# Fitting a minibinder to a DUF559 domain

The surface this binder covers on a DUF559 domain-containing protein from Mesorhizobium sp. is a largely hydrophobic patch where helices meet strands, bordered by charged side chains and the target's N-terminus. The binder has 88 residues and makes contact mainly through its third and fourth helices.

Target sequence: MDLHIYPQHPVGKYRLDFAIPDKRIAIELDGHEYHKTKYQRTNDAKRDRWLYGQGWTVLRFTGTEIHQDLDRCLDEICTLVGVGRLNRPQK

Starting binder: MSEEEKELEENIEILREMFEEALEKIEERTEDEELIEEIRRLMDELLEKARENLERAYAAAILVGILVKNGFSVEEIKEVLKRALKAR

Modelled complex:
Amino acid sequence: MDLHIYPQHPVGKYRLDFAIPDKRIAIELDGHEYHKTKYQRTNDAKRDRWLYGQGWTVLRFTGTEIHQDLDRCLDEICTLVGVGRLNRPQK
Amino acid sequence: MSEEEKELEENIEILREMFEEALEKIEERTEDEELIEEIRRLMDELLEKARENLERAYAAAILVGILVKNGFSVEEIKEVLKRALKAR
């Protein structure tokens, strides 16, 4: 499996924190979780919708998830990097 | 060298580069030499285990890189490395 991971990968007018272009997956961290303005939330939503329209899936984590649910964050990224579907329900 | 072994070694080198880039930025943010060495040791262990679970090593490197970029503490970054080393 050839994995191409690009920090600061450009897609249109946006730069992605990390990208897996072969799978059209972006991985983002919400760096403004604590103090997002209305404008920042609107811009993020517009970016996500545009990326979705271009065939991209955005996996977005919050600082809270990193602090409280780190194992899940790692598992989700591991699944996206792998060649198969690893997001299987456990519940 | 087989194609599979060549591809694995290429991925190991990519992971090493990602960890070295993150480590350089971590060294700029703390003077705690004990913490830096602990992080280096954890990164080395992940590189050794990458031959057994390449996806998990990548997940760790990606998340560490994102946390470094977003200004998370070195302790938070160390926790990612420790959790990635645990079997899942």

All structures and binding effects here are computed, and none has been tested experimentally. Every change is in the binder, and each mutant is compared with the parent sequence, the best design so far.

## 1. E7V+L67G

E7V+L67G is likely detrimental to binding relative to the parent sequence. In helix 1, V7 gives up glutamate's hydrogen bond to the backbone of target M1, though it also removes a negative charge near target D2. In helix 3, G67 loses leucine's contact with target I66, and glycine may also loosen the helix.

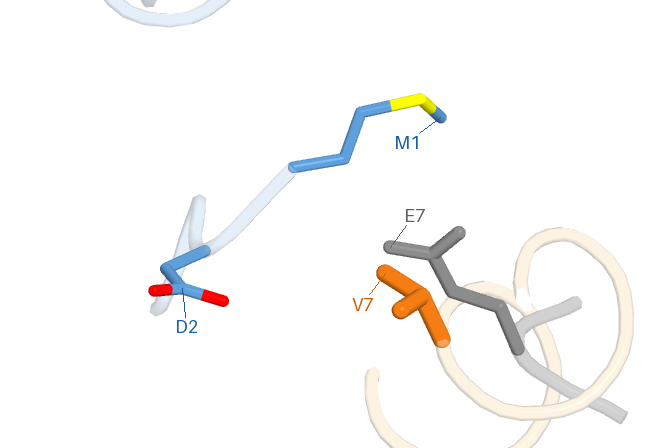
E7V beside target M1 and D2, with the old side chain gray, the new one orange and target residues blue. The close-ups each come from a single predicted structure, whose polar contacts are dashed; the description keeps to bonds found in a majority of the models.

## 2. E7D+L67I+R83L

Introduced into the parent sequence, E7D+L67I+R83L produces a predicted loss in binding. D7 pairs with target R88 but loses the backbone hydrogen bond and stays near the like-charged target D2. I67 only grazes target I66. In helix 4, L83 lies against target L70, D71 and L74, but cannot replace arginine's salt bridge to D71.

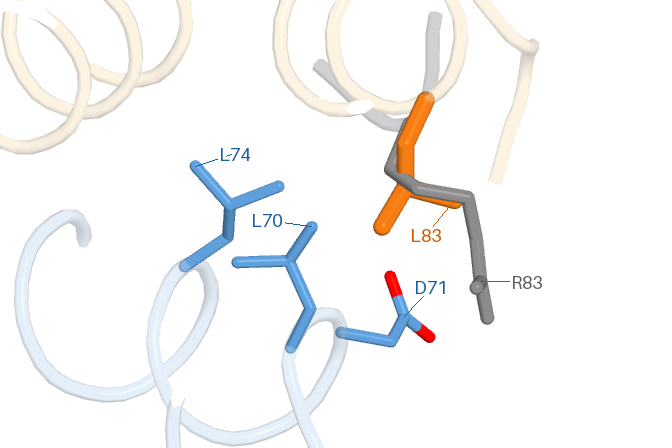
R83L with target L70, D71 and L74.

## 3. E7S+M18Q+R56H

Following E7S+M18Q+R56H, modeled binding is reduced. S7 merely brushes target M1, and Q18 trades a faint contact with target F18 for one with I5. H56, shorter than arginine and mostly uncharged, loses the salt bridge to target D75, a plausible part of the cost.

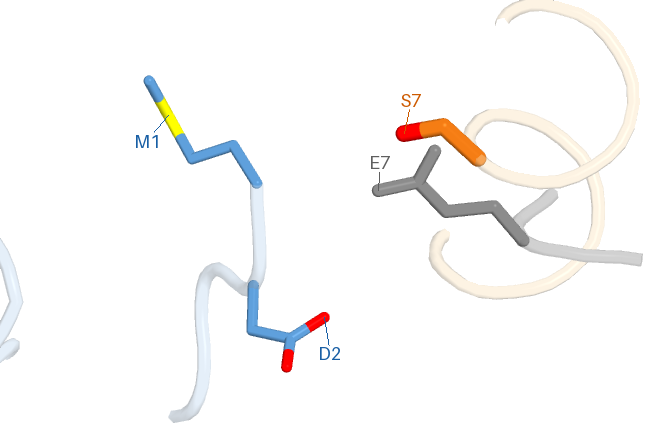
E7S near target M1 and D2.

## 4. G65A+V80I

G65A+V80I behaves in the model as roughly equivalent to the parent sequence, which is kept. Each change adds a carbon: A65 now rests on target F18, and I80 reaches target I66 as well as L70. Binder A59, L63 and L67 lose contacts, however, perhaps canceling the benefit.

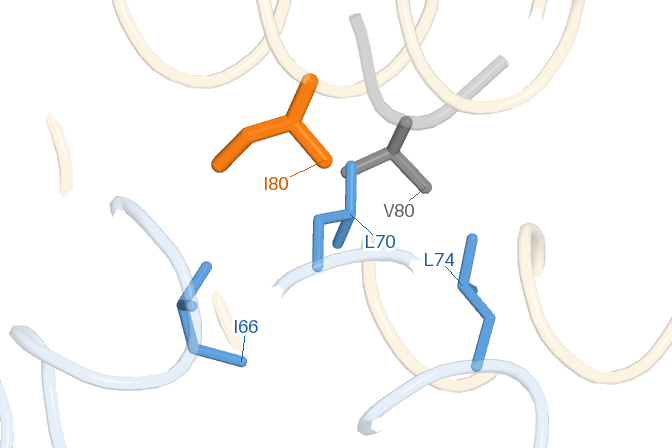
V80I among target I66, L70 and L74.

## 5. L63Y+E76F+R83N

L63Y+E76F+R83N is likely very detrimental to binding. The model cannot place this binder reliably, so only the old contacts offer clues. Binder L63 sat against target I66, L74 and I77, where tyrosine may be too bulky, while E76 hydrogen-bonded to target H67 and R83 paired with target D71.

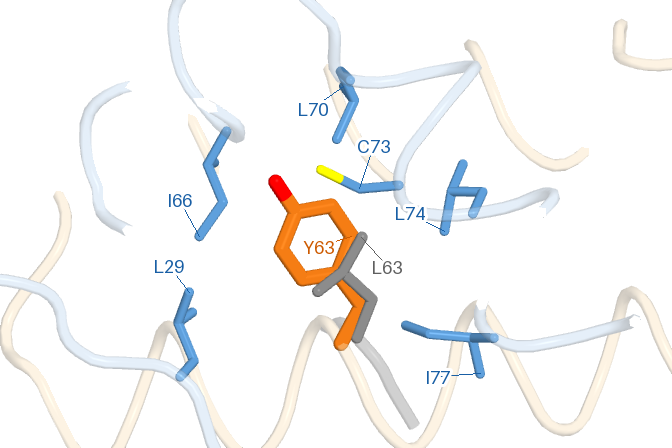
L63Y with target L29, I66, L70, C73, L74 and I77.

## 6. E7V+I66L+V74A

E7V+I66L+V74A produces a predicted gain in binding and becomes the parent sequence. Leucine branches farther from the backbone than isoleucine, and binder L66 keeps target F18 and L29 while trading I27 for D17 and E28. Nearby, binder N70 gains hydrogen bonds to the backbone of target L29 and G31.

V7 removes the like charge beside target D2, and A74 makes no lasting contact. A better fit along the target's strands is a reasonable explanation, although no change is tested alone.

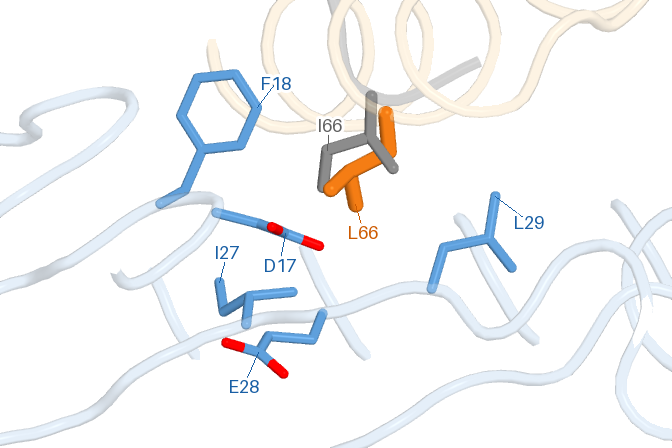
I66L against target D17, F18, I27, E28 and L29.

## 7. L63F+L67Y

With L63F+L67Y, predicted binding is sharply reduced. Both rings reach further: F63 adds target F61 and C73, and Y67 adds target L29. Yet binder A59, I62 and F72 lose their contacts with target C78, I77 and I66, respectively. The extra bulk may push neighboring side chains out of place.

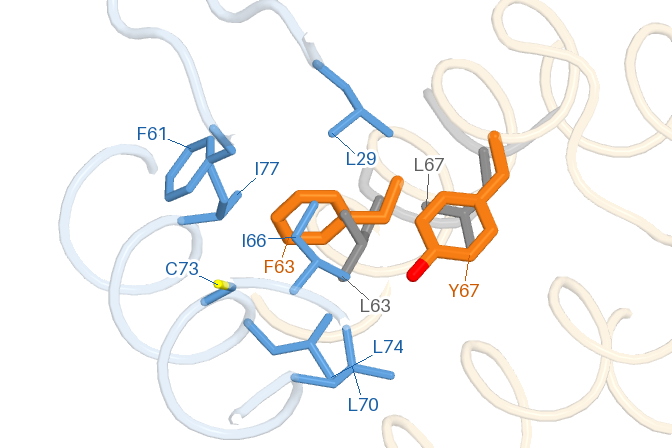
L63F and L67Y amid target L29, F61, I66, L74 and I77.

## 8. A59M+A60G

A59M+A60G is modeled as a severely compromised binder, with no dependable bound arrangement. Binder A59 lay against target I77 and C78, and A60 grazed target L74. Methionine may not fit where the helices approach so closely, and glycine may weaken helix 3.

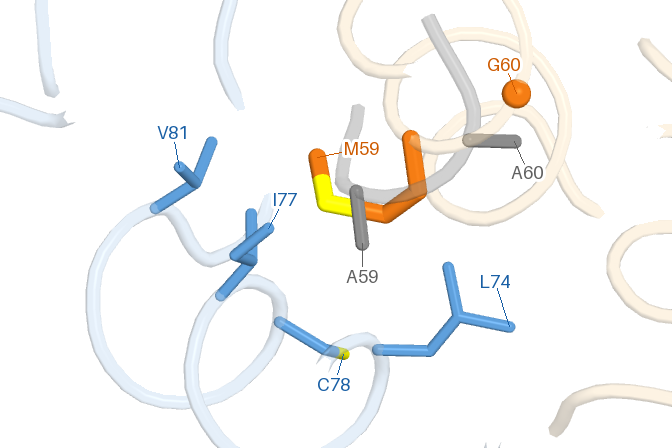
A59M and A60G facing target L74, I77, C78 and V81.

## 9. L66W+K69R

Relative to the parent sequence, L66W+K69R is likely to harm binding greatly. W66 leaves target D17, F18 and E28 for D30, G31 and I66. It hydrogen-bonds to the backbone of target L29 while binder N70 loses its own bond there, suggesting that the large ring displaces it. R69 keeps a positive charge but moves onto target F18, abandoning the salt bridge to D17.

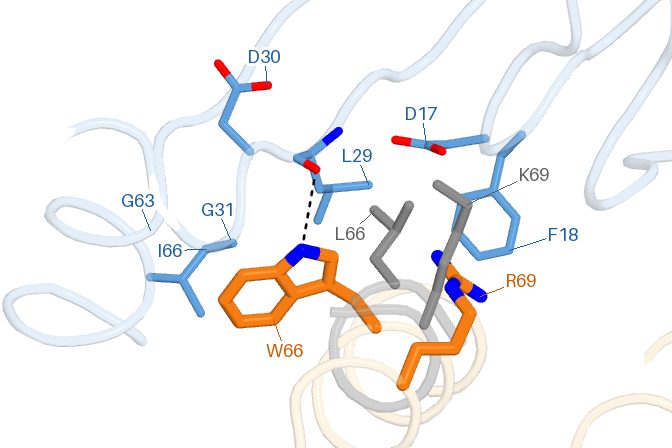
L66W and K69R with target D17, F18, L29, D30 and G31.

## 10. I14R+V80I

Introducing I14R+V80I produces a predicted gain in binding, and both changes carry forward. Binder I14 made no consistent contact, whereas the longer arginine reaches from helix 1 to lie on target M1 and hydrogen-bond to the backbone of target I5. I80 again adds target I66, and binder R83 gains bonds to the backbone of target I66 and H67. The earlier neutral result for G65A+V80I hints that R14 matters, but does not isolate it.

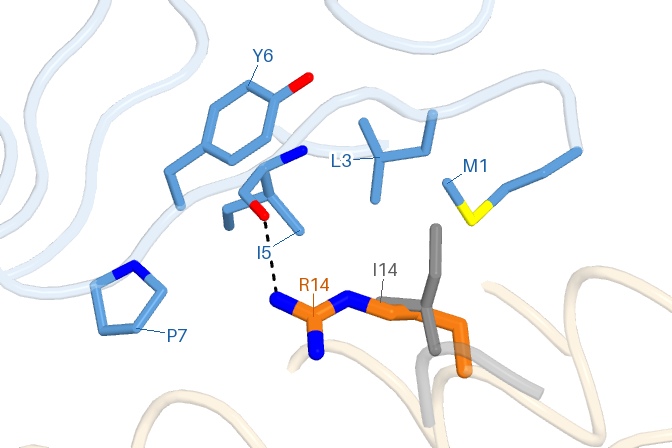
I14R alongside target M1, L3, I5, Y6 and P7.

## 11. E55P+Y58F+E79R

Following E55P+Y58F+E79R, computed binding falls steeply. P55 still touches target V81 and G82 but loses the salt bridge to R85, and proline can distort a helix. F58 keeps target L3 and V81 and adds I5, while R79 has no stable contact. Position 55 is the most obvious suspect, though unproven.

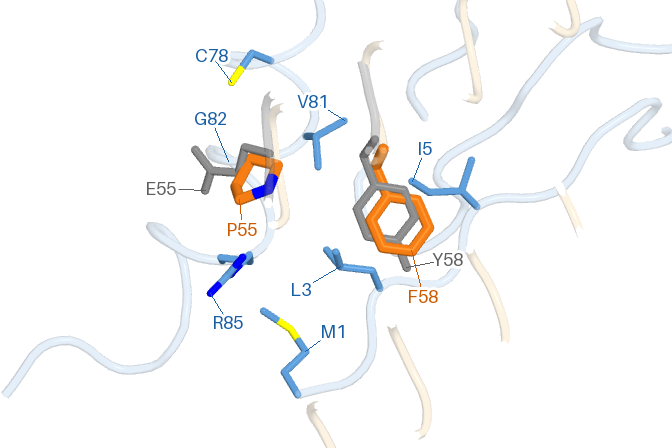
E55P and Y58F near target L3, I5, V81, G82 and R85.

## 12. M18F+L67A

M18F+L67A behaves as a weaker binder in the model. The binder's new F18 touches target I5 as well as target F18, while A67 loses leucine's light contacts. Binder R14 and N70 lose their bonds to the backbone of target I5 and L29, which may outweigh the added packing.

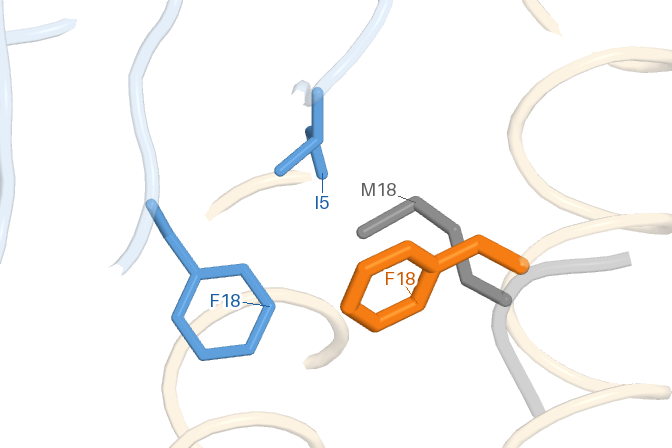
M18F next to target I5 and F18.

## 13. N11Q+L66N

N11Q+L66N is likely to weaken binding substantially. Q11 switches its hydrogen bond from target D2 to the backbone of L3. N66 retains target F18 and L29 but loses D17, I27 and E28. Its polar amide is probably a poor substitute for leucine on this greasy patch.

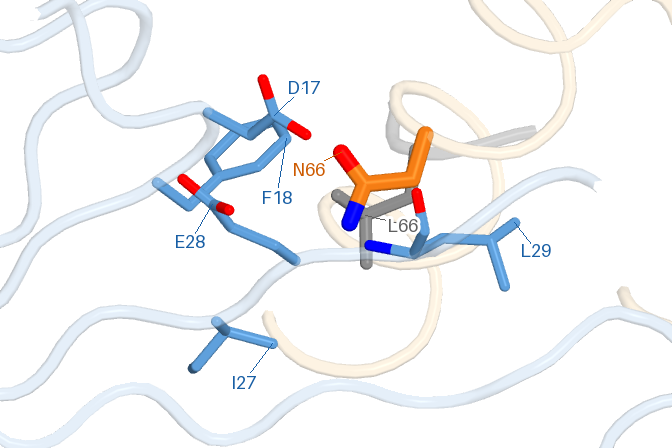
L66N with target D17, F18, I27, E28 and L29.

## 14. M18K+R56H+L66V

M18K+R56H+L66V produces a large predicted loss in binding, and the binder's placement becomes uncertain. K18 puts a charge where methionine met target F18, H56 removes the arginine that paired with target D71 and D75, and V66 shortens a central hydrophobic side chain. Any of these could contribute.

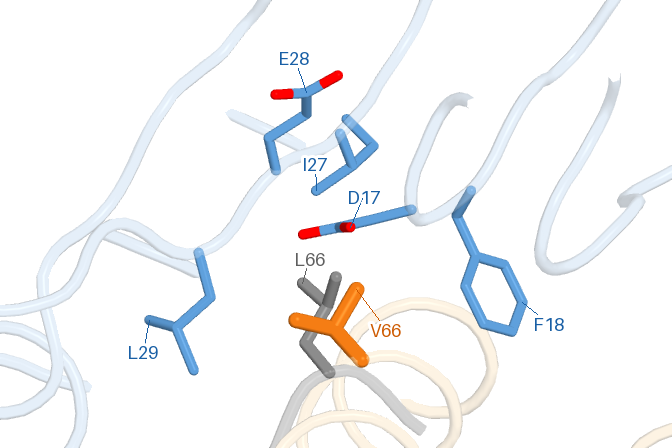
L66V with target D17, F18, I27, E28 and L29.

## 15. E31G+E79R

After E31G+E79R, predicted binding is enhanced, and this becomes the parent sequence. Neither position, 31 in a loop or 79 in helix 4, touches the target consistently before or after, and binder R83 loses a backbone hydrogen bond. The contacts do not explain the gain. Loop flexibility or a less negative overall charge might play a part.

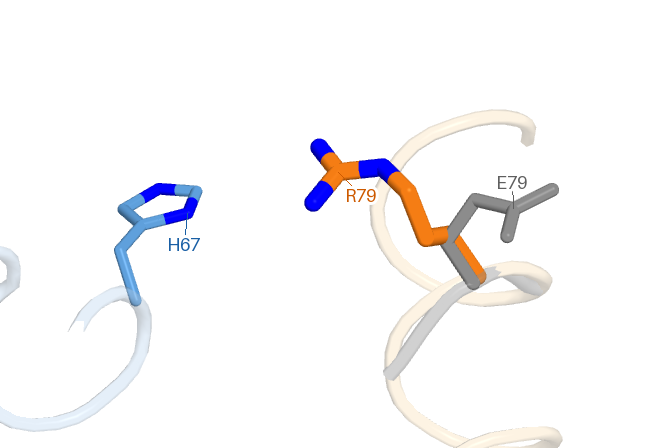
E79R shown with target H67.

## 16. I62V+L63I+N70A

I62V+L63I+N70A is expected to be a much poorer binder. The shorter V62 keeps target F18 but loses I5, I27 and I77, and A70 cannot make asparagine's bonds to the backbone of target L29 and G31. I63 touches more of the target's helices, apparently without compensating. Binder E10 and N11 also lose their hold on the target's N-terminus.

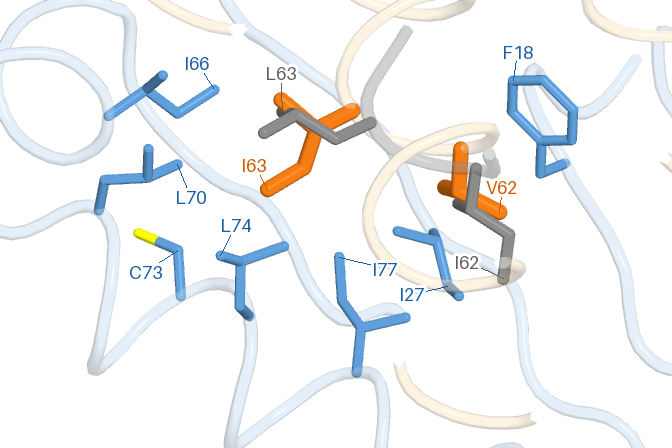
I62V and L63I among target F18, I27, I66, L74 and I77.

## 17. A59V+K69I+R83Y

A59V+K69I+R83Y is likely highly detrimental to binding. V59 adds target L74 but may crowd the helices, and I69 swaps the salt bridge to target D17 for contact with F18. Y83 hydrogen-bonds to target D71 but leaves L70. Binder E10 and N11 again let go of the N-terminus, suggesting a shift in how the binder sits.

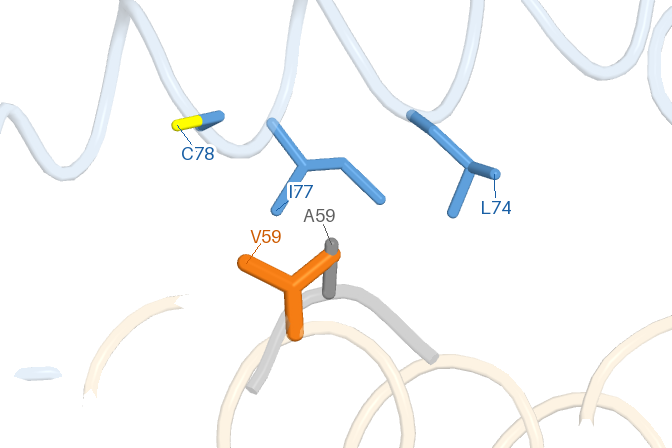
A59V facing target L74, I77 and C78.

## What this target wants

The best design is mutant 15, which carries E7V+I14R+E31G+I66L+V74A+E79R+V80I. It is predicted to bind far better than the start, with a confidently modeled interface.

Final binder: MSEEEKVLEENIERLREMFEEALEKIEERTGDEELIEEIRRLMDELLEKARENLERAYAAAILVGLLVKNGFSAEEIKRILKRALKAR

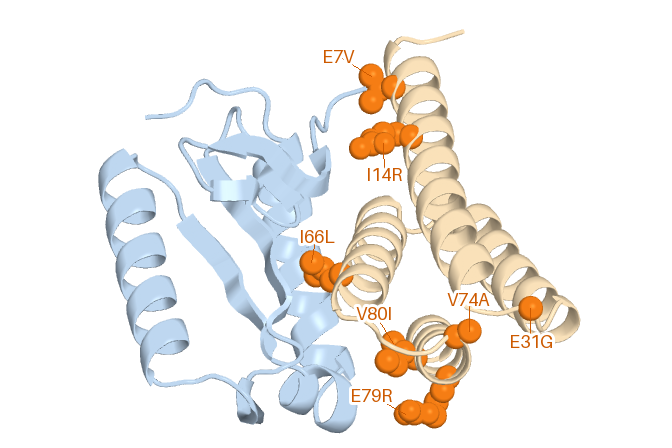
The final complex, with the target pale blue, the binder pale orange and side chains that differ from the start as orange spheres.

Although the changes were tested in groups, the predictions favor a hydrophobic face on binder helix 3: a small A59 against target I77 and C78, I62 spanning the strands and helix, L63 on target I66 and L74, and L66 across target F18, I27 and L29. Binder Y58, F72 and I80 extend that face.

Around it, they favor polar side chains with specific partners. Binder E55, R56 and K69 pair with target R85, D75 and D17, and binder N70 bonds to the backbone of target L29 and G31. Binder E10, N11 and R14 hold the target's N-terminal stretch, with an uncharged V7 beside target D2.

The predictions argue against larger residues at binder position 59, aromatic rings at 63 or 66, shorter or polar residues at 66, and proline or glycine substitutions in helix 3. Every mutant that replaces binder L67 or R83 is also predicted to bind less well. On this surface, a side chain that touches more of the target often comes with lost contacts elsewhere.